Researcher: The target is the tRNA nuclease HepT from Aphanizomenon flos-aquae: MTNIEPVIIETRLELIGRYLDHLKKFENISLDDYLSSFEQQLITERLLQLITQAAIDINDHILSKLKSGKSYTNFEAFIELGKYQILTPELAKQIAPSSGLRNRLVHEYDDIDPNQVFMAISFALQQYPLYVRQINSYLITLEEEND

The starting nanobody, numbered sequentially along its chain, is: QVQLQESGGGLVQAGGSLRLSCTTSGFTSGVLMASWFRQAPGEEREFVGRILVLVGSTRYADSVKGRFTISRDNAKNTFYLQMNSLKTEDTAVYYCAAIDAVNFRVYWGQGTQVTVSS

The predicted pose of the binder on its target:
């Protein structure tokens, strides 16, 4: 698709990579330590919000160029990338709940259950490296086709 | 309404085995992740393990690795915690938690008591 702007996607993939590197520092934190530290809760909440938002922005950019005139919820955008095989359908289904995670972090920040965020750390650290790799693979195919 | 119900708790001697069940209902779009937690009297809640449903990936706390196994029965909408080589330190109320596959909300069961006697 000739209208996709790789720099928009590449910039966000770099941000996701950086946020994942920081989030990985919390990979082995105990639940007890996590619940005792307001600072660690705030840091992980912000990292998860930024990761999920960057992915949503990538999805919206790609789909706006592939299916002009159609609107998708954030959840549907992940699923649709699976239908295009830009993501594997399995990853698309597994990672689409990120739309719900982002929504809670943005809109329900004063009622966030820290147990939910604790569980989301391992989810993101498993799923988002796969997302980054698959989106990178897609960009490589676009560069080969355009030049 | 989303509901989780734990069952299978009880009294067991050290070295024994017990299997807990967590039956889920009301997850119209499915469960993304199920987790087991436990809490002994006067202590804080402790993570035991979790399963990512579609991939089947599991992770366990160090204190239970090699002794506890999480599994799933899709036909029965049930998650299991198989507990082997039980120790008195495993005595706790065990809670199932599940995350909705669409909205990422966490839901908790009521808990089931496990008591390990020496």
């Amino acid at each position: 698709m000739t209208n996709i702007e790789p720099v928009i996607i590449e910039t966000r993939l770099e941000l996701i990579g950086r946020y994942l590197d920081h989030l990985k520092k919390f990979e082995n934190i105990s639940l007890d330590d996590y619940l005792s530290s307001f600072e660690q809760q705030l840091i992980t909440e912000r990292l998860l919000q930024l990761i999920t938002q960057a992915a949503i922005d990538i999805n919206d950019h790609i789909l706006s160029k592939l299916k002009s005139g159609k609107s998708y919820t954030n959840f549907e955008a992940f699923i649709e990338l699976g239908k295009y095989q830009i993501l594997t359908p399995e990853l698309a289904k597994q990672i689409a709940p990120s739309s719900g995670l982002r929504n809670r972090l943005v809109h329900e920040y004063d009622d966030i259950d820290p147990n939910q965020v604790f569980m989301a750390i391992s989810f993101a650290l498993q799923q988002y490296p796969l997302y980054v790799r698959q989106i990178n693979s897609y960009l490589i195919t676009l560069e080969e086709e355009n030049d | 309404q989303v509901q989780l119900q734990e069952s299978g708790g009880g009294l067991v001697q050290a070295g024994g085995s017990l299997r807990l069940s967590c039956t889920t209902s009301g997850f119209t779009s499915g469960v993304l992740m199920a987790s087991w937690f436990r809490q002994a009297p006067g202590e804080e809640r402790e993570f035991v393990g979790r399963i990512l449903v579609l991939v089947g990936s599991t992770r366990y706390a160090d204190s239970v690795k090699g002794r506890f196994t999480i599994s799933r029965d899709n036909a029965k909408n049930t998650f299991y915690l198989q507990m082997n080589s039980l120790k008195t330190e495993d005595t706790a109320v065990y809670y199932c938690a599940a995350i909705d596959a669409v909205n990422f909300r966490v839901y908790w069961g009521q808990g089931t008591q496990v008591t390990v006697s020496s």

Modeller: All structures and effects here come from a prediction model and its score for the interface, with nothing measured in a lab.

Researcher: What does p.Arg59Asn/p.Ile99Tyr do, in the binder's CDR2 and CDR3 loops?

Modeller: It is predicted to be severely damaging, so the start remains the working design. Binder Ile99 rests against target Met119, while Arg59 grazes target Glu27 and Ser122. The mutant has no reliable placement. A tyrosine ring may crowd Met119, but the two mutations cannot be judged separately.

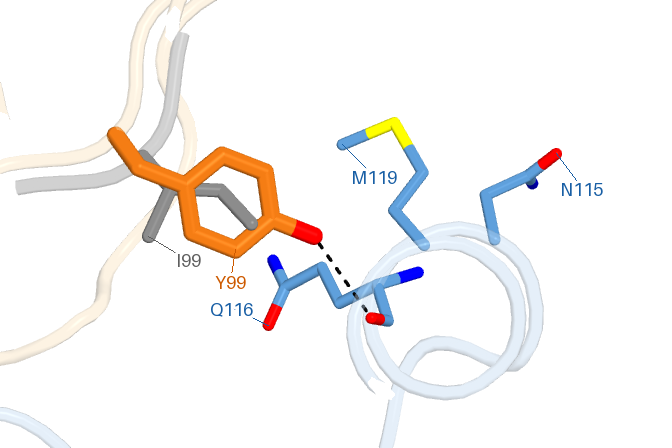
Binder p.Ile99Tyr is shown with target Asn115, Gln116 and Met119, the old side chain in gray, the new in orange and target residues in blue. Throughout, dashed lines are the polar contacts of just the one model drawn; the text follows the consensus of the predictions, so the two can differ.

Researcher: And p.Leu54Ile, in CDR2?

Modeller: That is predicted to be tolerated, with no clear gain, so leucine stays. Both isomers lie against target Lys93 and Gln94, and isoleucine adds a backbone hydrogen bond to Gln94. Either hydrophobic shape seems to suit the carbon stretches of those polar side chains.

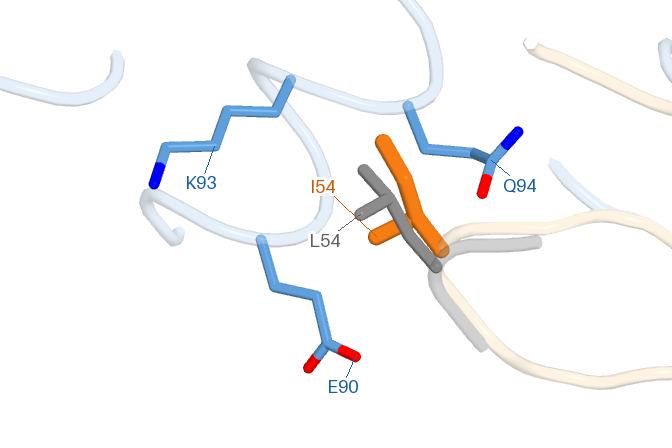
Binder p.Leu54Ile is shown with target Glu90, Lys93 and Gln94.

Researcher: How does p.Asn103Ser fare in CDR3?

Modeller: It is predicted to improve binding and enters the working design. Asparagine only brushes target Gly100, Leu101 and Arg104, whereas Ser103 makes a backbone hydrogen bond to Arg104. Since that bond uses the main chain, the benefit may lie in how the loop settles.

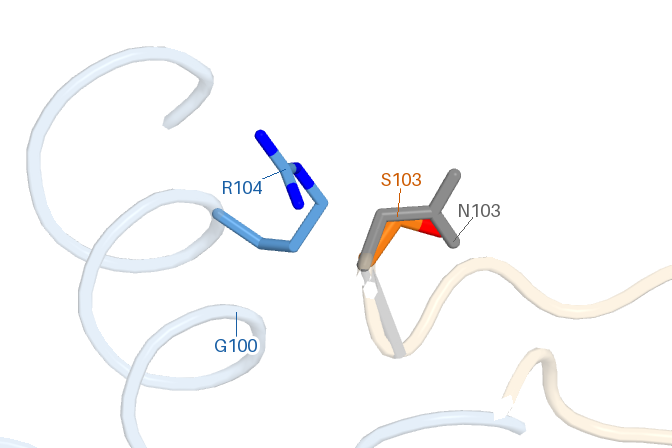
Binder p.Asn103Ser is shown with target Gly100 and Arg104.

Researcher: What about p.Ser103Asp at the same position?

Modeller: The score is about level, and serine is kept. Aspartate preserves the backbone bond to target Arg104 but forms no salt bridge with it, despite the opposite charge. As aspartate is close to asparagine in size, smallness alone probably does not explain serine's advantage.

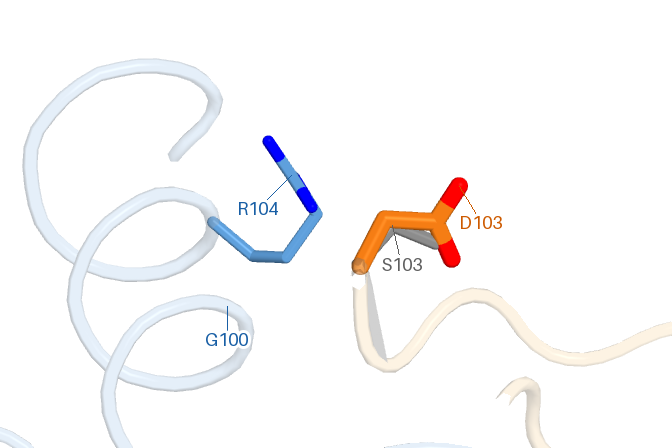
Binder p.Ser103Asp is shown with target Gly100 and Arg104.

Researcher: What follows from p.Ala101Ile/p.Phe104His, both in CDR3?

Modeller: This step is far inferior by the score and is discarded. Binder Ala101 scarcely reaches target Phe75 and Pro97, but Phe104 nestles among target Pro97, Gly100, Leu101, Gln116, Ala120 and Phe123. The mutant's position on the target is uncertain. A smaller, more polar histidine plausibly suits that largely hydrophobic pocket poorly, though Ile101 could also contribute.

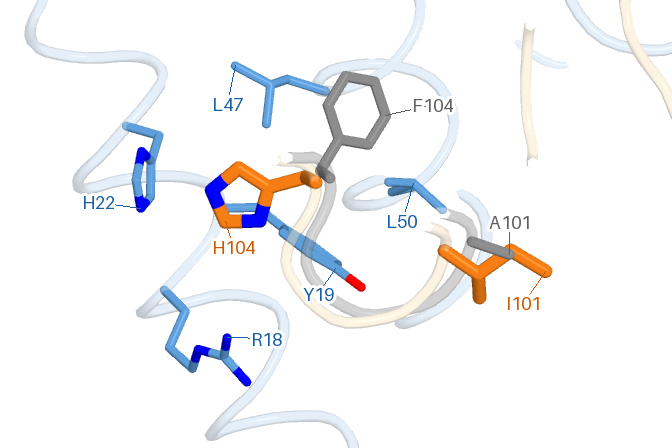
Binder p.Ala101Ile/p.Phe104His is shown with target Arg18, Tyr19, His22, Leu47 and Leu50, the old binder overlaid on the new pose.

Researcher: And p.Leu52Ile, in CDR2?

Modeller: It is predicted to be tolerated, but is not carried forward. Leucine sits against target Gln126, while isoleucine only skims Ser122, Phe123 and Gln126. Elsewhere some contacts lapse, and binder Met33 gains one with target Phe123, so the shifts may offset each other.

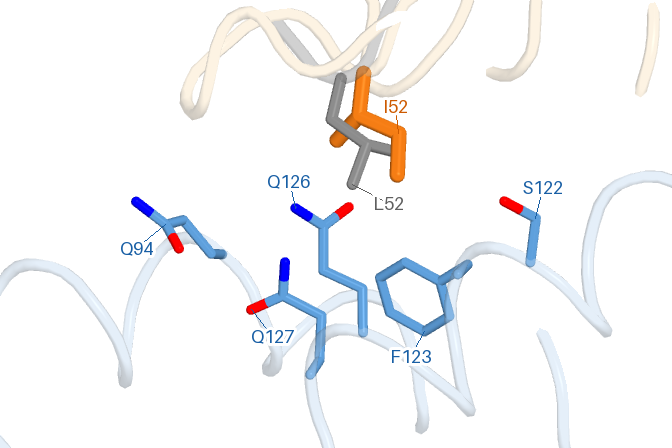
Binder p.Leu52Ile is shown with target Gln94, Ser122, Phe123, Gln126 and Gln127.

Researcher: What does reversing a CDR3 charge with p.Arg105Asp do?

Modeller: It is predicted to impair binding, so arginine stays. Binder Arg105 forms a salt bridge with target Glu108 while lying against the like-charged target Arg104. Aspartate pairs with Arg104 instead. Further away, binder Phe37 loses target Met119, binder Phe47 loses target Phe118, and binder Ser57 loses its bond to target Gln126. Other contacts appear, but the new pairing may shift the binder into a poorer overall fit.

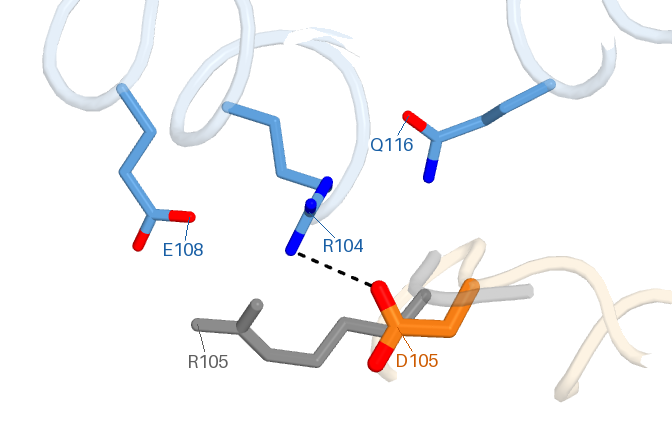
Binder p.Arg105Asp is shown with target Arg104, Glu108 and Gln116.

Researcher: How about p.Ser35Pro, at the end of CDR1?

Modeller: It is predicted to be highly damaging and is dropped. Serine makes only glancing contact with target Met119, and the proline variant yields no trustworthy complex. So slight a contact hardly explains the loss. Proline lacks a backbone amide hydrogen and may disturb the strand supporting the binding face.

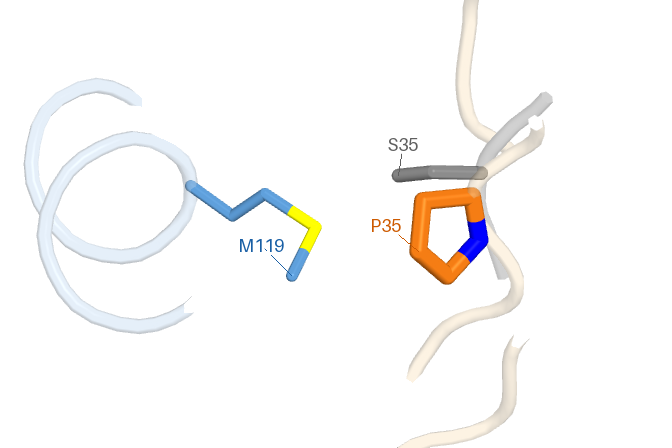
Binder p.Ser35Pro is shown with target Met119.

Researcher: What happens with p.Leu32Ile/p.Ser103His, in CDR1 and CDR3?

Modeller: By the score, the pair falls far below the working design, which stands. Binder Leu32 lies against target Pro97 and Phe123, and Ser103 has its backbone bond to target Arg104. Neither replacement can be placed with confidence. Earlier branching at 32 or a ring at 103 could upset the fit, and this step cannot distinguish them.

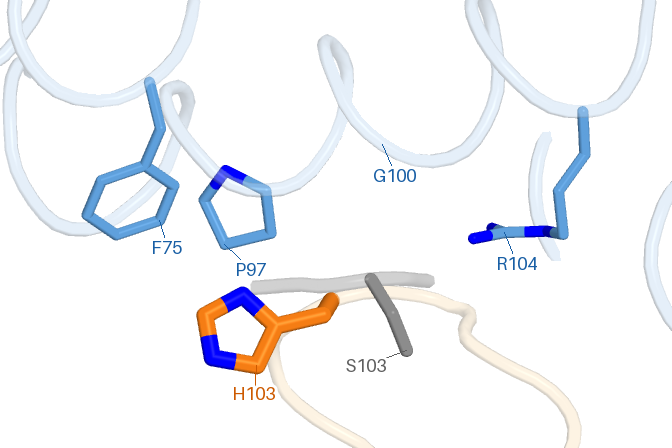
Binder p.Ser103His is shown with target Phe75, Pro97, Gly100 and Arg104.

Researcher: And p.Leu54Asp/p.Arg105Lys, in CDR2 and CDR3?

Modeller: Together they are predicted to impair binding greatly, and neither is kept. In the working design, Leu54 contacts target Lys93 and Gln94, with a backbone bond to the latter, and Arg105 bridges to target Glu108. No dependable arrangement emerges for the mutant. Aspartate may sacrifice hydrophobic packing, while lysine keeps the charge but lacks arginine's broad hydrogen-bonding head. Either could matter.

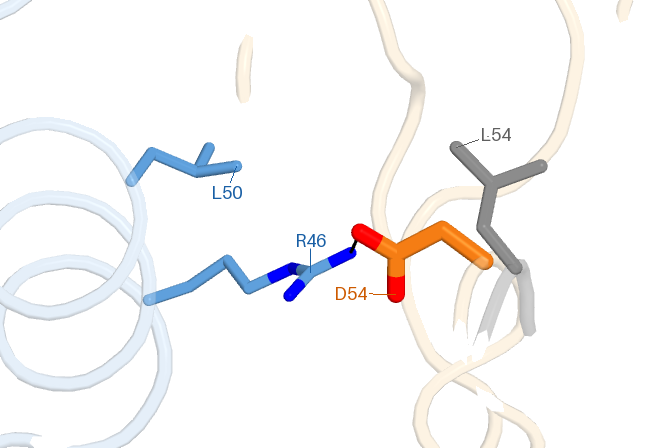
Binder p.Leu54Asp is shown with target Arg46 and Leu50, the old binder overlaid on the new pose.

Researcher: What does p.Leu32Trp do in CDR1?

Modeller: It is much inferior by the score, so leucine remains. Leucine fits against target Pro97 and Phe123, whereas tryptophan leaves the docking unresolved. Its double ring is probably too bulky for that space, even though the surface is hydrophobic.

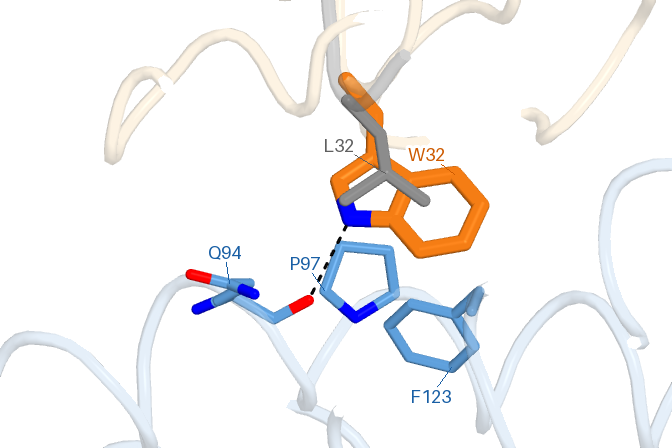
Binder p.Leu32Trp is shown with target Gln94, Pro97 and Phe123.

Researcher: And p.Phe104Met, in CDR3?

Modeller: That is predicted to be severely damaging and is set aside. Phenylalanine spans the pocket between target Pro97 and Leu101 on one side and Ala120 and Phe123 on the other. With methionine, no convincing binding mode is found. Hydrophobicity alone seems insufficient, and the flat, rigid ring probably matters.

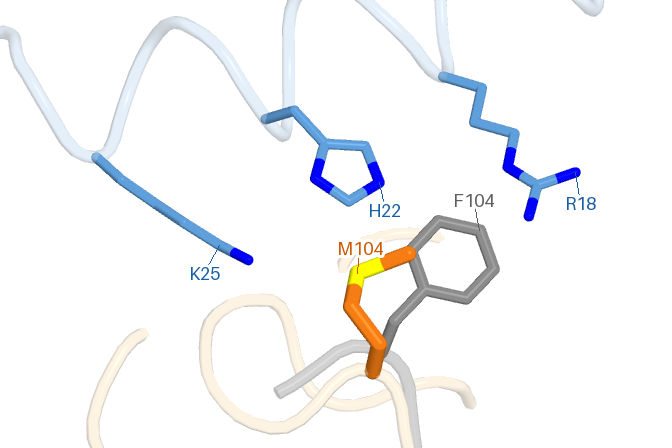
Binder p.Phe104Met is shown with target Arg18, His22 and Lys25, the old binder overlaid on the new pose.

Researcher: How does p.Met33Tyr fare in CDR1?

Modeller: It is predicted to impair binding sharply, and methionine is retained. Binder Met33 leans on target Met119, but the tyrosine variant cannot be positioned reliably. A flexible chain may mould itself around Met119 where a stiff ring with a hydroxyl cannot.

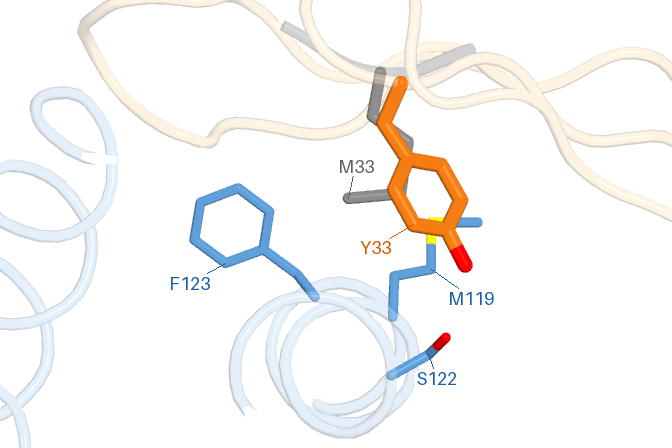
Binder p.Met33Tyr is shown with target Met119, Ser122 and Phe123.

Researcher: What about p.Ser57Asp, in CDR2?

Modeller: It is predicted to be advantageous and joins Ser103 in the working design. Serine hydrogen-bonds to target Gln126, which aspartate hardly reaches. Meanwhile binder Ala97 gains contact with target Met119, and binder Phe104 loses its packing against target Gln116. These contacts do not readily explain the gain.

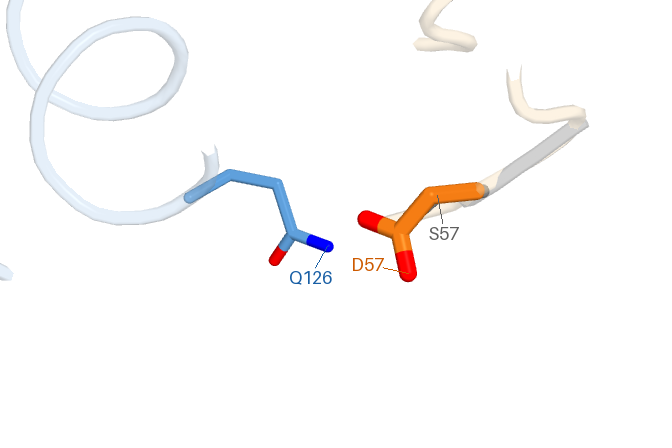
Binder p.Ser57Asp is shown with target Gln126.

Researcher: And p.Ala101Tyr/p.Val102Tyr, in CDR3?

Modeller: The pair is superior by the score, and both are adopted. Where alanine made only marginal contact, Tyr101 lies against target Phe75, Lys93 and Pro97 and hydrogen-bonds to the Lys93 backbone. Tyr102 keeps valine's contact with Phe75, and binder Leu52 gains target Phe123. The rings plausibly cover this hydrophobic patch more fully, though neither mutation can be credited alone.

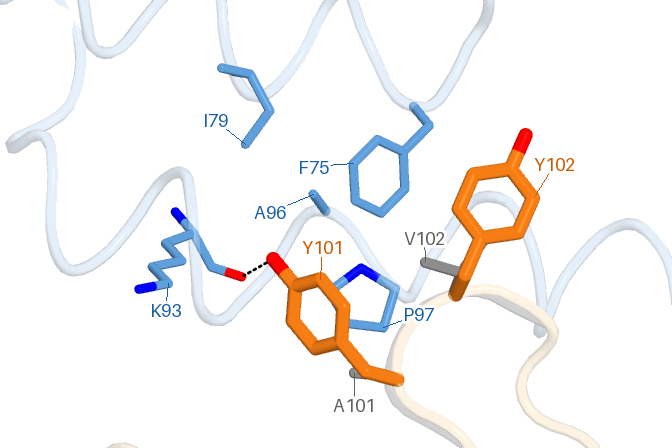
Binder p.Ala101Tyr/p.Val102Tyr is shown with target Phe75, Ile79, Lys93, Ala96 and Pro97.

Researcher: Which design is best overall?

Modeller: The one carrying p.Ser57Asp/p.Ala101Tyr/p.Val102Tyr/p.Asn103Ser, which is far superior to the start by the score and has a confidently predicted interface. Its sequence is: QVQLQESGGGLVQAGGSLRLSCTTSGFTSGVLMASWFRQAPGEEREFVGRILVLVGDTRYADSVKGRFTISRDNAKNTFYLQMNSLKTEDTAVYYCAAIDYYSFRVYWGQGTQVTVSS

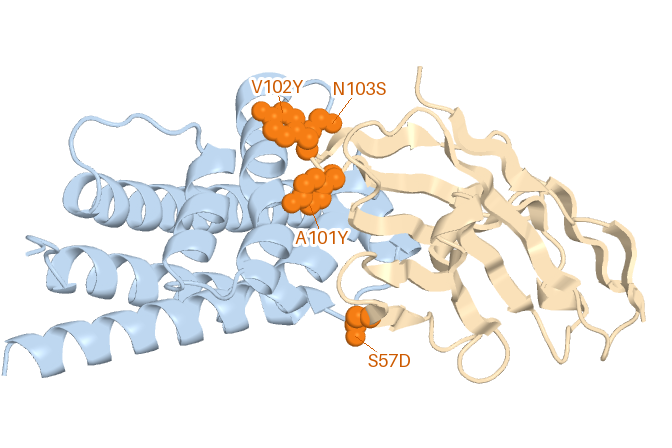
The whole final complex is shown with the target in pale blue, the binder in pale orange and side chains that differ from the start as orange spheres.

Researcher: What does this target want from a binder?

Modeller: The predictions favor closely fitted hydrophobic side chains against its helices. Binder Phe104 supplies an aromatic ring for the pocket lined by target Pro97, Leu101, Ala120 and Phe123, with binder Leu32 alongside. Binder Met33 and Ile99 cover target Met119, and framework Phe37 and Phe47 extend the packing to target Leu31 and Phe118.

Around that core, they favor tyrosines together at binder 101 and 102 beside target Phe75, serine or aspartate at 103 with a backbone bond to target Arg104, and arginine at 105 for target Glu108. Leucine or isoleucine serves at 52 and 54, and aspartate is preferred to serine at 57 for unclear reasons.

They argue against tryptophan at binder 32, tyrosine at 33, proline at 35, methionine at 104 and aspartate at 105. Tyrosine at 99, aspartate at 54 and histidine at 103 or 104 also merit caution, although each appears only alongside another mutation.